# Side-chain swaps in a minibinder against a Methylophaga protein

The target is a surface antigen domain-containing protein from Methylophaga: MFSSKRLYILSLISVSLITTVTSTEASLDLLAGVEAGIDTDTAMTTHDLQQTQKILSTETIGKSHFWKNEVTGTAYEIVIDHHYSYGHYPCLAYDLIITKENNTQTKSLDACKNSNDQWISITSGATAL

The starting binder is an 80-residue helical minibinder: QEERELRAQLRELFRRDPELAKEGLREFLRRASGGRASPYAGFSLEAAIIEFRIFTYEERRAFLRFMLEDYLPRARAAAQ

Predicted structure:
């Protein structure tokens, strides 16, 4: 099934150094925490998404993890509720509490860990792809 | 950029023929697990989309190649 082809002869000429864009940026919209921006002006920045990854990777149930993004003025709190499995993937159910100005909202969310150890949002499949 | 284009192609595949895409994904997962039985009895379209969302970039690329070069050609041949 996997054919190994030695044919990159299409590469015409050059190996001009095309800056390869890493796929990491394109996958940011799949990460746990992207739900923070649905319907409200509280979307996570890249730094907030990285904080979320760090916190979920502790896998510590019941502990409150709080931070505030001073650039956006949004505060986030994560509390992991429990672990479960979805197929072969470890998953977490967690609460995300979002506070901005006078508004606080809570989202009950799910994330599963992919084979690169990133926590991926699996909030129900209305828009997933 | 390549990630975005790849996801768009796969999104279009699921839009055009969701059942074919779902069954192709089920077969792809079965092969990747070494033939182990899928835990997804009654594998729904929603489950397929969630599974695809969890894929890494390399896994999505492998799935698209499998669909275009193996599964879809075989499915078309069987329908003729």
């Amino acid at each position: 099934m996997f054919s190994s082809k030695r044919l990159y002869i299409l590469s015409l000429i050059s190996v001009s150094l095309i800056t390869t864009v890493t796929s990491t940026e394109a996958s940011l919209d799949l990460l746990a925490g992207v739900e923070a921006g649905i319907d409200t002006d509280t979307a996570m920045t890249t730094h907030d998404l990285q904080q979320t990854q760090k916190i979920l990777s502790t896998e510590t149930i019941g502990k409150s993890h709080f931070w505030k993004n001073e650039v956006t003025g949004t505060a986030y709190e994560i509390v992991i509720d429990h672990h479960y499995s979805y197929g072969h993937y470890p998953c977490l159910a967690y609460d995300l509490i979002i506070t901005k100005e006078n508004n606080t909202q809570t989202k009950s969310l799910d994330a599963c860990k992919n084979s690169n150890d990133q926590w991926i949002s699996i909030t129900s499949g209305a828009t997933a792809l | 950029q390549e990630e975005r284009e790849l996801r768009a192609q796969l999104r279009e595949l699921f839009r055009r023929d969701p059942e074919l895409a779902k069954e192709g994904l089920r077969e792809f997962l079965r092969r990747a697990s070494g033939g182990r039985a899928s835990p997804y009895a009654g594998f729904s379209l929603e489950a397929a989309i969630i599974e695809f969302r969890i894929f890494t970039y390399e896994e999505r690329r492998a799935f698209l190649r499998f669909m275009l070069e193996d599964y879809l050609p075989r499915a078309r041949a069987a329908a003729q």

The binder's first helix lies against target Ala26, Asp29, Leu30 and Leu129. Its third helix crosses target Tyr86, Tyr89, Cys112, Asn114 and Ile122, and its fourth reaches target Ser23 and Ser115. All complexes here are models, and all binding outcomes are predicted from them, not measured.

Each trial alters the current lead, the best design up to that point.

## 1. Thr56Tyr

Binder Thr56, in a loop, rests against target Asn114, Ser115 and Asn116. What does tyrosine do there?

Predicted binding is reduced. The variant has no reliable placement on the target, perhaps because the ring is too bulky for this spot.

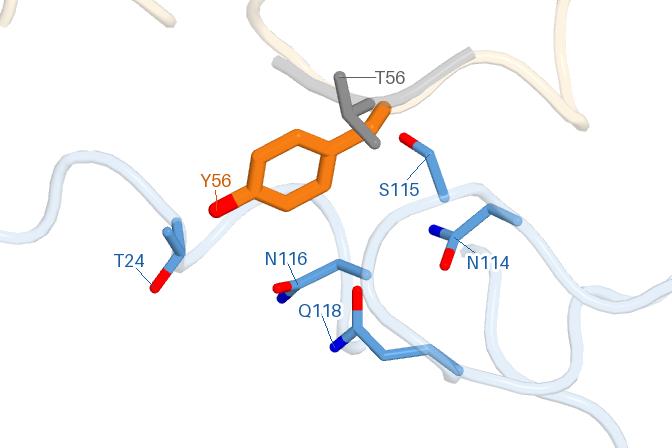
Thr56Tyr near target Asn114, Ser115 and Asn116, with the old side chain gray, the new one orange and target residues blue. These views use one predicted model apiece and draw its polar contacts as dashes; the discussion ignores those that don't recur across predictions.

## 2. Glu59Asn

Binder Glu59, in helix 4, hydrogen-bonds to target Ser115. Can asparagine take its place?

The predicted effect is negative, and the binder's position becomes uncertain. A shorter, neutral side chain may be a poorer partner for the serine hydroxyl.

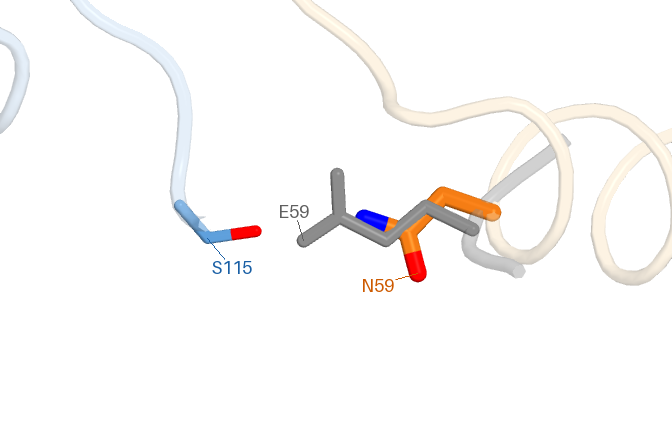
Glu59Asn beside target Ser115.

## 3. Arg31Trp

Binder Arg31, in helix 2, has no consistent contact with the target. What happens with tryptophan?

Predicted binding is essentially unchanged, and the swap is not kept. The ring meets target Lys5, but this contact outside the main site seems to add little.

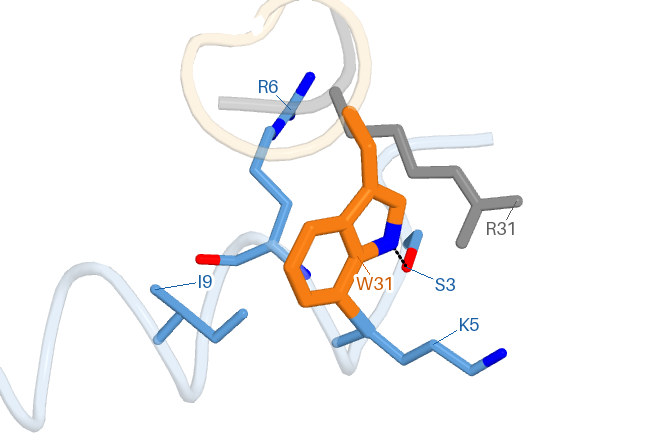
Arg31Trp with target Ser3, Lys5, Arg6 and Ile9.

## 4. Arg7Val

In helix 1, binder Arg7 forms a salt bridge with target Asp29 and leans on Leu30. How does valine compare?

It reduces predicted binding and leaves no dependable bound arrangement. Valine lacks both the charge and the reach for the salt bridge, a likely cause.

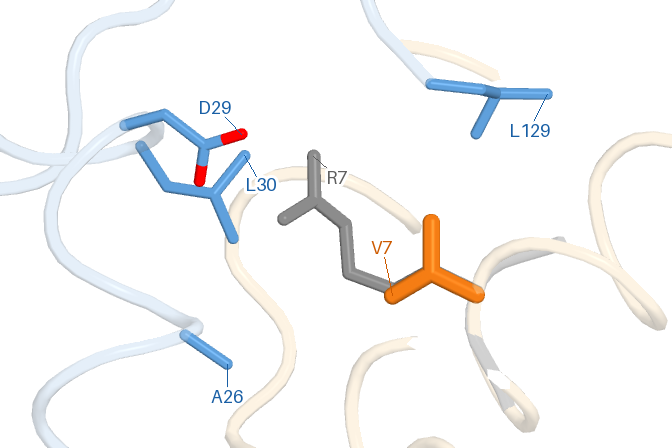
Arg7Val with target Ala26, Asp29, Leu30 and Leu129.

## 5. Tyr57Thr and Arg60Glu

In helix 4, binder Tyr57 lies against target Ser23, while binder Arg60 grazes target Leu30. What follows from shrinking the first and reversing the charge of the second?

Together they have a negative predicted effect. The model is too uncertain to show new contacts, and neither swap can be blamed alone.

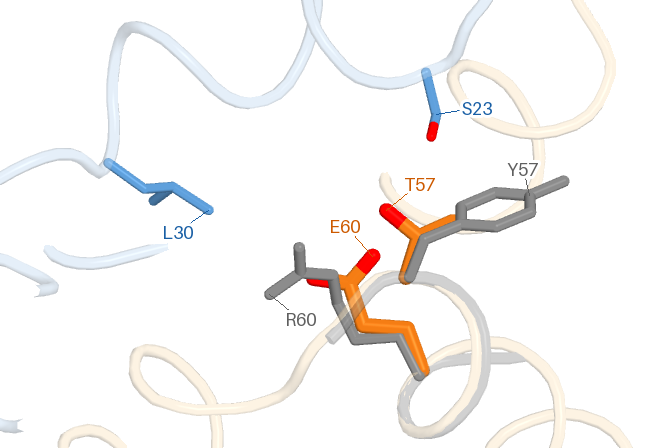
Tyr57Thr and Arg60Glu with target Ser23 and Leu30.

## 6. Ala47Asp

Binder Ala47, in helix 3, hydrogen-bonds through its backbone to target Tyr86. What does aspartate change?

Predicted binding is greatly improved, and this variant replaces the start as the current lead. Asp47 hydrogen-bonds to Tyr86, and binder Pro39 gains contact with target His88. A short carboxylate is a good acceptor for a tyrosine hydroxyl and may steady this part of the interface.

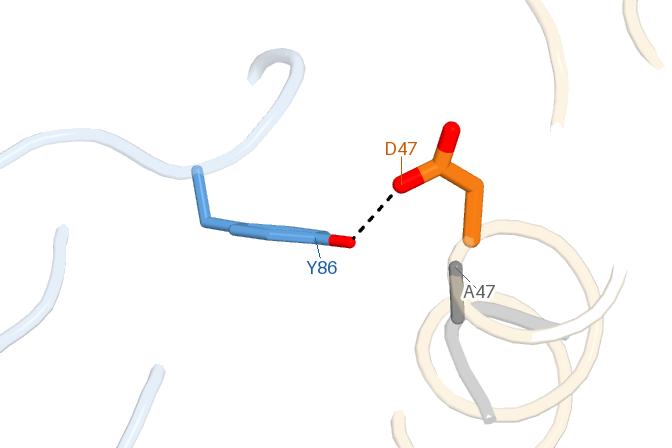
Ala47Asp beside target Tyr86.

## 7. Asp47Ile

Binder Asp47 now holds the hydrogen bond to target Tyr86. Would hydrophobic isoleucine suit that aromatic neighbor?

The predicted effect is strongly negative, so aspartate stays. The variant cannot be placed with confidence, plausibly because the isoleucine side chain cannot accept a hydrogen bond.

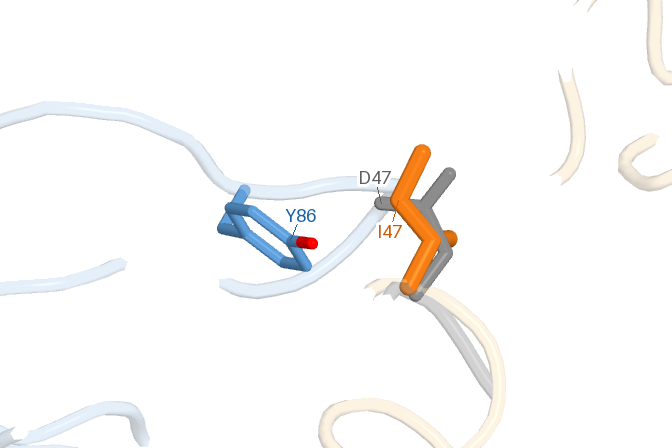
Asp47Ile beside target Tyr86.

## 8. Tyr40Ile

Tyr40, in a binder loop, covers target Tyr86 and Gly87. Can isoleucine do the same job?

Predicted binding is reduced. Isoleucine touches the same residues, but its branched shape probably covers them less well than a broad, flat ring.

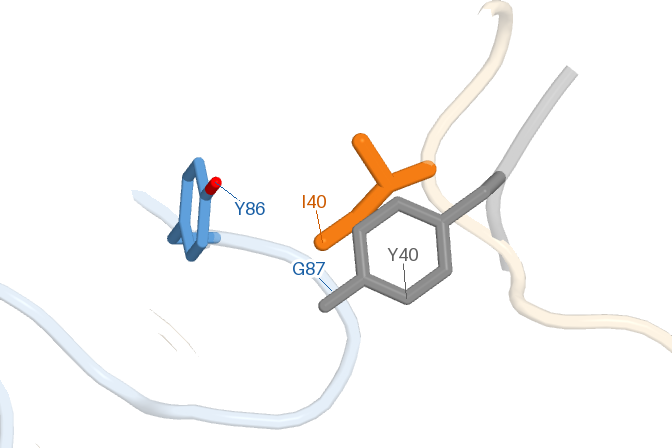
Tyr40Ile with target Tyr86 and Gly87.

## 9. Ile49Arg and Glu51Ile

In helix 3, binder Ile49 touches target Leu129, and binder Glu51 both hydrogen-bonds to and rests on target Tyr89. What if the first gains a charge and the second loses one?

The pair improves predicted binding, and both swaps join the current lead. The binder shifts: Arg49 has no stable partner here, and Ile51 only brushes target Tyr86 and Tyr89. Binder Arg7 gains a hydrogen bond to the backbone of target Leu129, while binder Phe14 loses contact with that residue. These contacts do not clearly explain the gain, and neither swap is tested alone.

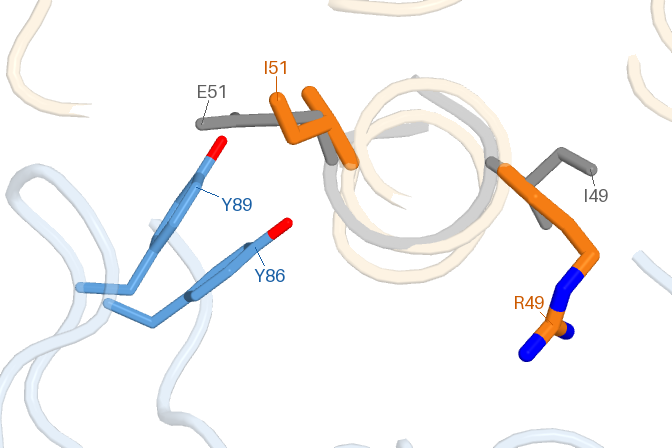
Ile49Arg and Glu51Ile with target Tyr86 and Tyr89.

## 10. Asp47Glu and Glu59Val

Binder Asp47 and Glu59 hydrogen-bond to target Tyr86 and Ser115, respectively. How does the design fare with a longer acid at 47 and valine at 59?

Predicted binding is sharply reduced, with no trustworthy placement. Glutamate may overreach the tyrosine, and valine's side chain cannot bond to the serine, but their shares of the loss are unknown.

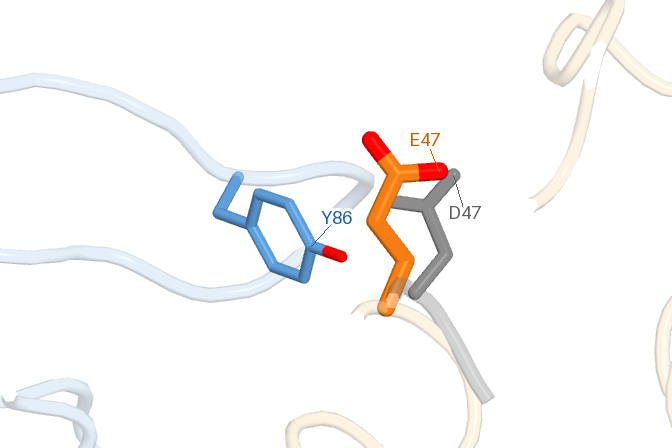
Asp47Glu beside target Tyr86.

## 11. Arg60Asp

Binder Arg60 makes only glancing contact with target Leu30. Does a swap to aspartate matter?

It has a large negative predicted effect. Asp60 finds no lasting contact, and the binder moves. Its Asp47 and Arg53 gain packing against target Tyr86 and Ala126, respectively, but its Arg7 loses target Ser27, Leu30 and the Asp29 salt bridge. One possible cause is repulsion between the new acid and Asp29, which would also fit Arg60Glu in trial 5.

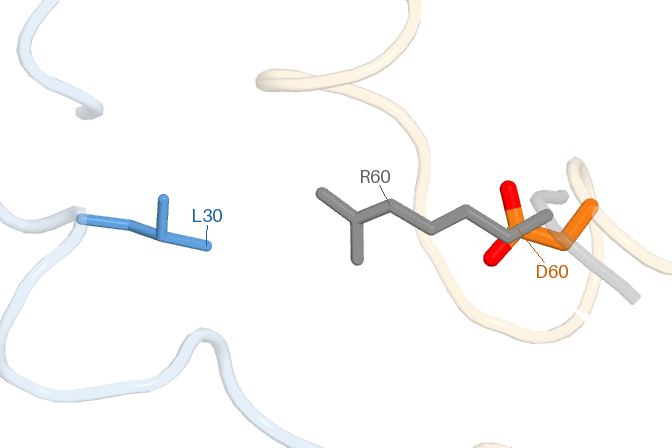
Arg60Asp near target Leu30.

## 12. Tyr40Ala

Binder Tyr40 still lies over target Tyr86 and Gly87. What happens when it is trimmed to alanine?

Predicted binding is reduced. Ala40 makes no persistent contact, the binder shifts, and its Pro39 leaves target Gly87. Together with trial 8, this suggests that the ring supplies useful packing surface.

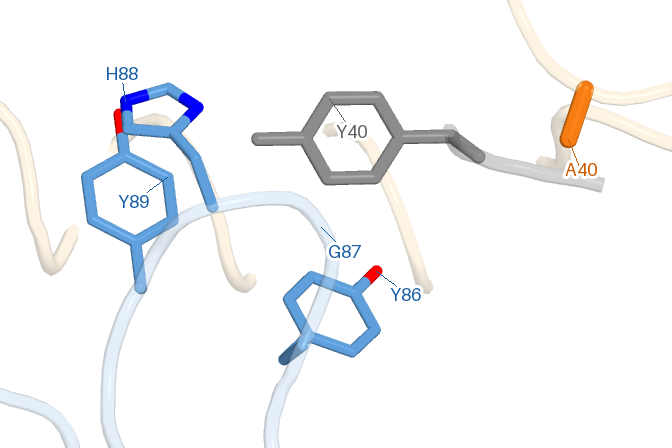
Tyr40Ala with target Tyr86, Gly87, His88 and Tyr89.

## 13. Phe52Leu

Binder Phe52, in helix 3, sits against target Leu129. How does the smaller leucine perform?

The predicted effect is positive, and Leu52 enters the current lead. It keeps the Leu129 contact as the binder repositions. Binder Arg7 and Arg53 lose hydrogen bonds to the backbones of target Leu129 and Asp29, respectively, and binder Thr56 leaves target Asn114. Leucine may fit more comfortably than a rigid ring, though the contacts alone do not account for the gain.

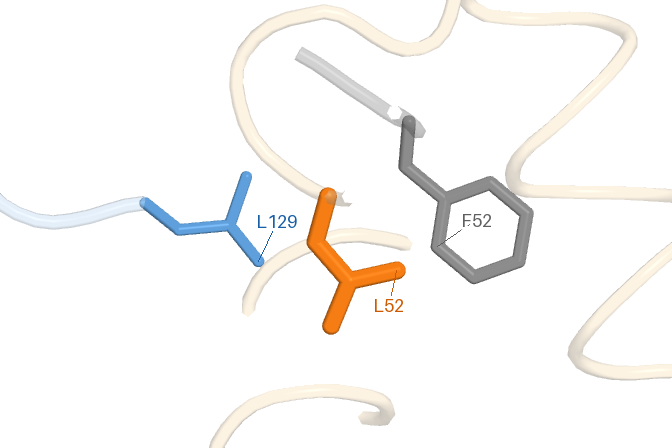
Phe52Leu beside target Leu129.

## 14. Asp47Arg and Ile54Met

Binder Asp47 bonds to target Tyr86, while binder Ile54, also in helix 3, nestles among target Tyr89, Cys112, Asn114 and Ile122. What do longer side chains at both positions do?

They greatly reduce predicted binding. Arg47 bonds to and lies against Tyr86, and Met54 trades target Ile122 for Lys113 and Ile120. The binder shifts, and its Pro39 loses target Gly87 and His88. Added bulk may push that loop away, though either swap could be responsible.

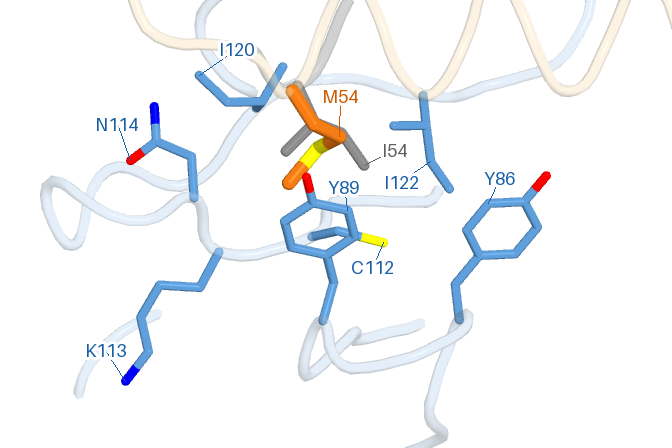
Ile54Met with target residues including Tyr89, Cys112, Asn114 and Ile122.

## 15. Asp47Arg and Tyr57Pro

Binder Asp47 bonds to target Tyr86, and binder Tyr57 now just skims target Ser23. What if arginine at 47 is paired with proline at 57?

The predicted effect is negative. In a shifted complex, Arg47 touches Tyr86 without a hydrogen bond, Pro57 contacts target Ser23 through Ala26, and binder Pro39 loses target His88. Losing the aspartate is a plausible cause, although proline can also disturb a helix.

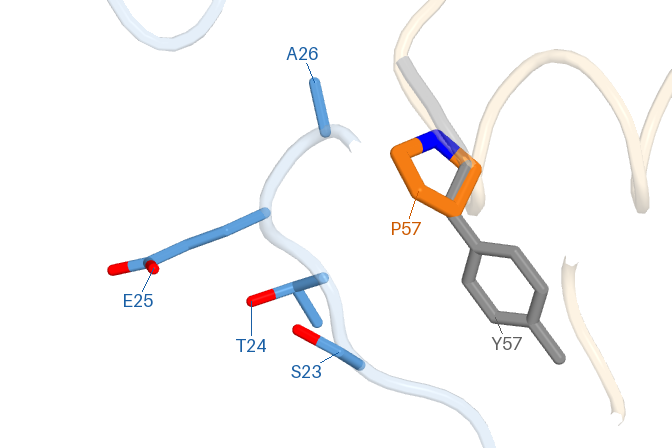
Tyr57Pro with target Ser23, Thr24, Glu25 and Ala26.

## 16. Glu2Asp

Binder Glu2, in helix 1, has no regular partner on the target. What comes of shortening it?

Predicted binding is about the same, and the swap is not carried forward. Binder Thr56 regains target Asn114, but Asp2 keeps the same charge and remains unengaged, which probably explains the neutral result.

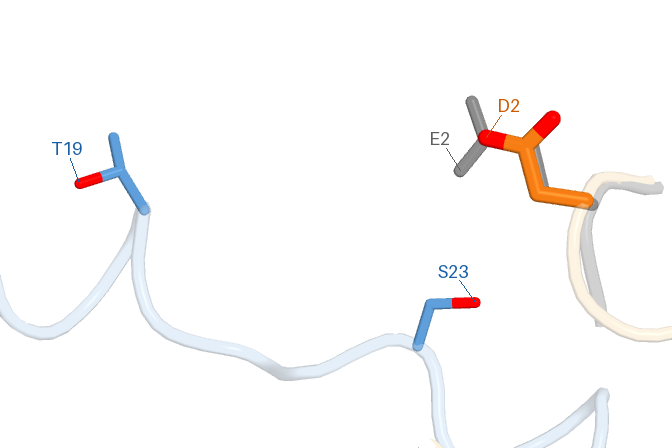
Glu2Asp with target Thr19 and Ser23.

## What this target wants from a binder

The best design comes from trial 13 and carries Ala47Asp, Ile49Arg, Glu51Ile and Phe52Leu. Its predicted binding is greatly improved over the start, and its interface is modeled with confidence.

Its sequence is: QEERELRAQLRELFRRDPELAKEGLREFLRRASGGRASPYAGFSLEDARIILRIFTYEERRAFLRFMLEDYLPRARAAAQ

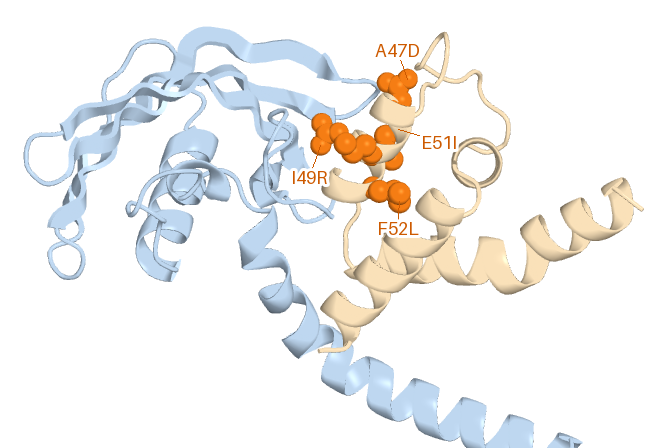
The final complex, with the target pale blue, the binder pale orange and side chains that differ from the start as orange spheres.

Around target Tyr86, the predictions favor a short hydrogen-bond acceptor, aspartate, at binder position 47 and a broad ring, tyrosine, at 40. Binder Ile50 and Ile54 supply hydrophobic packing against target Ile122 and the nearby strands, though neither is varied alone.

Near target Asp29, Leu30 and Leu129, they favor long, positive arginines at binder positions 7 and 60, and leucine over phenylalanine at 52. All three touch Leu129 in the final model. Binder Arg49 and Ile51 are favored as a pair, with Arg49 ending up bonded to the backbone of target Ile122. At the target's Ser115 and Asn116 loop, compact binder Thr56 and the longer acid Glu59 are preferred.

The predictions argue against replacing binder Asp47, placing an acid at 60, shrinking 7, 40 or 59, or putting a bulky ring at 56. Extra contacts alone are a poor guide, since several variants gain them with no improvement in predicted binding.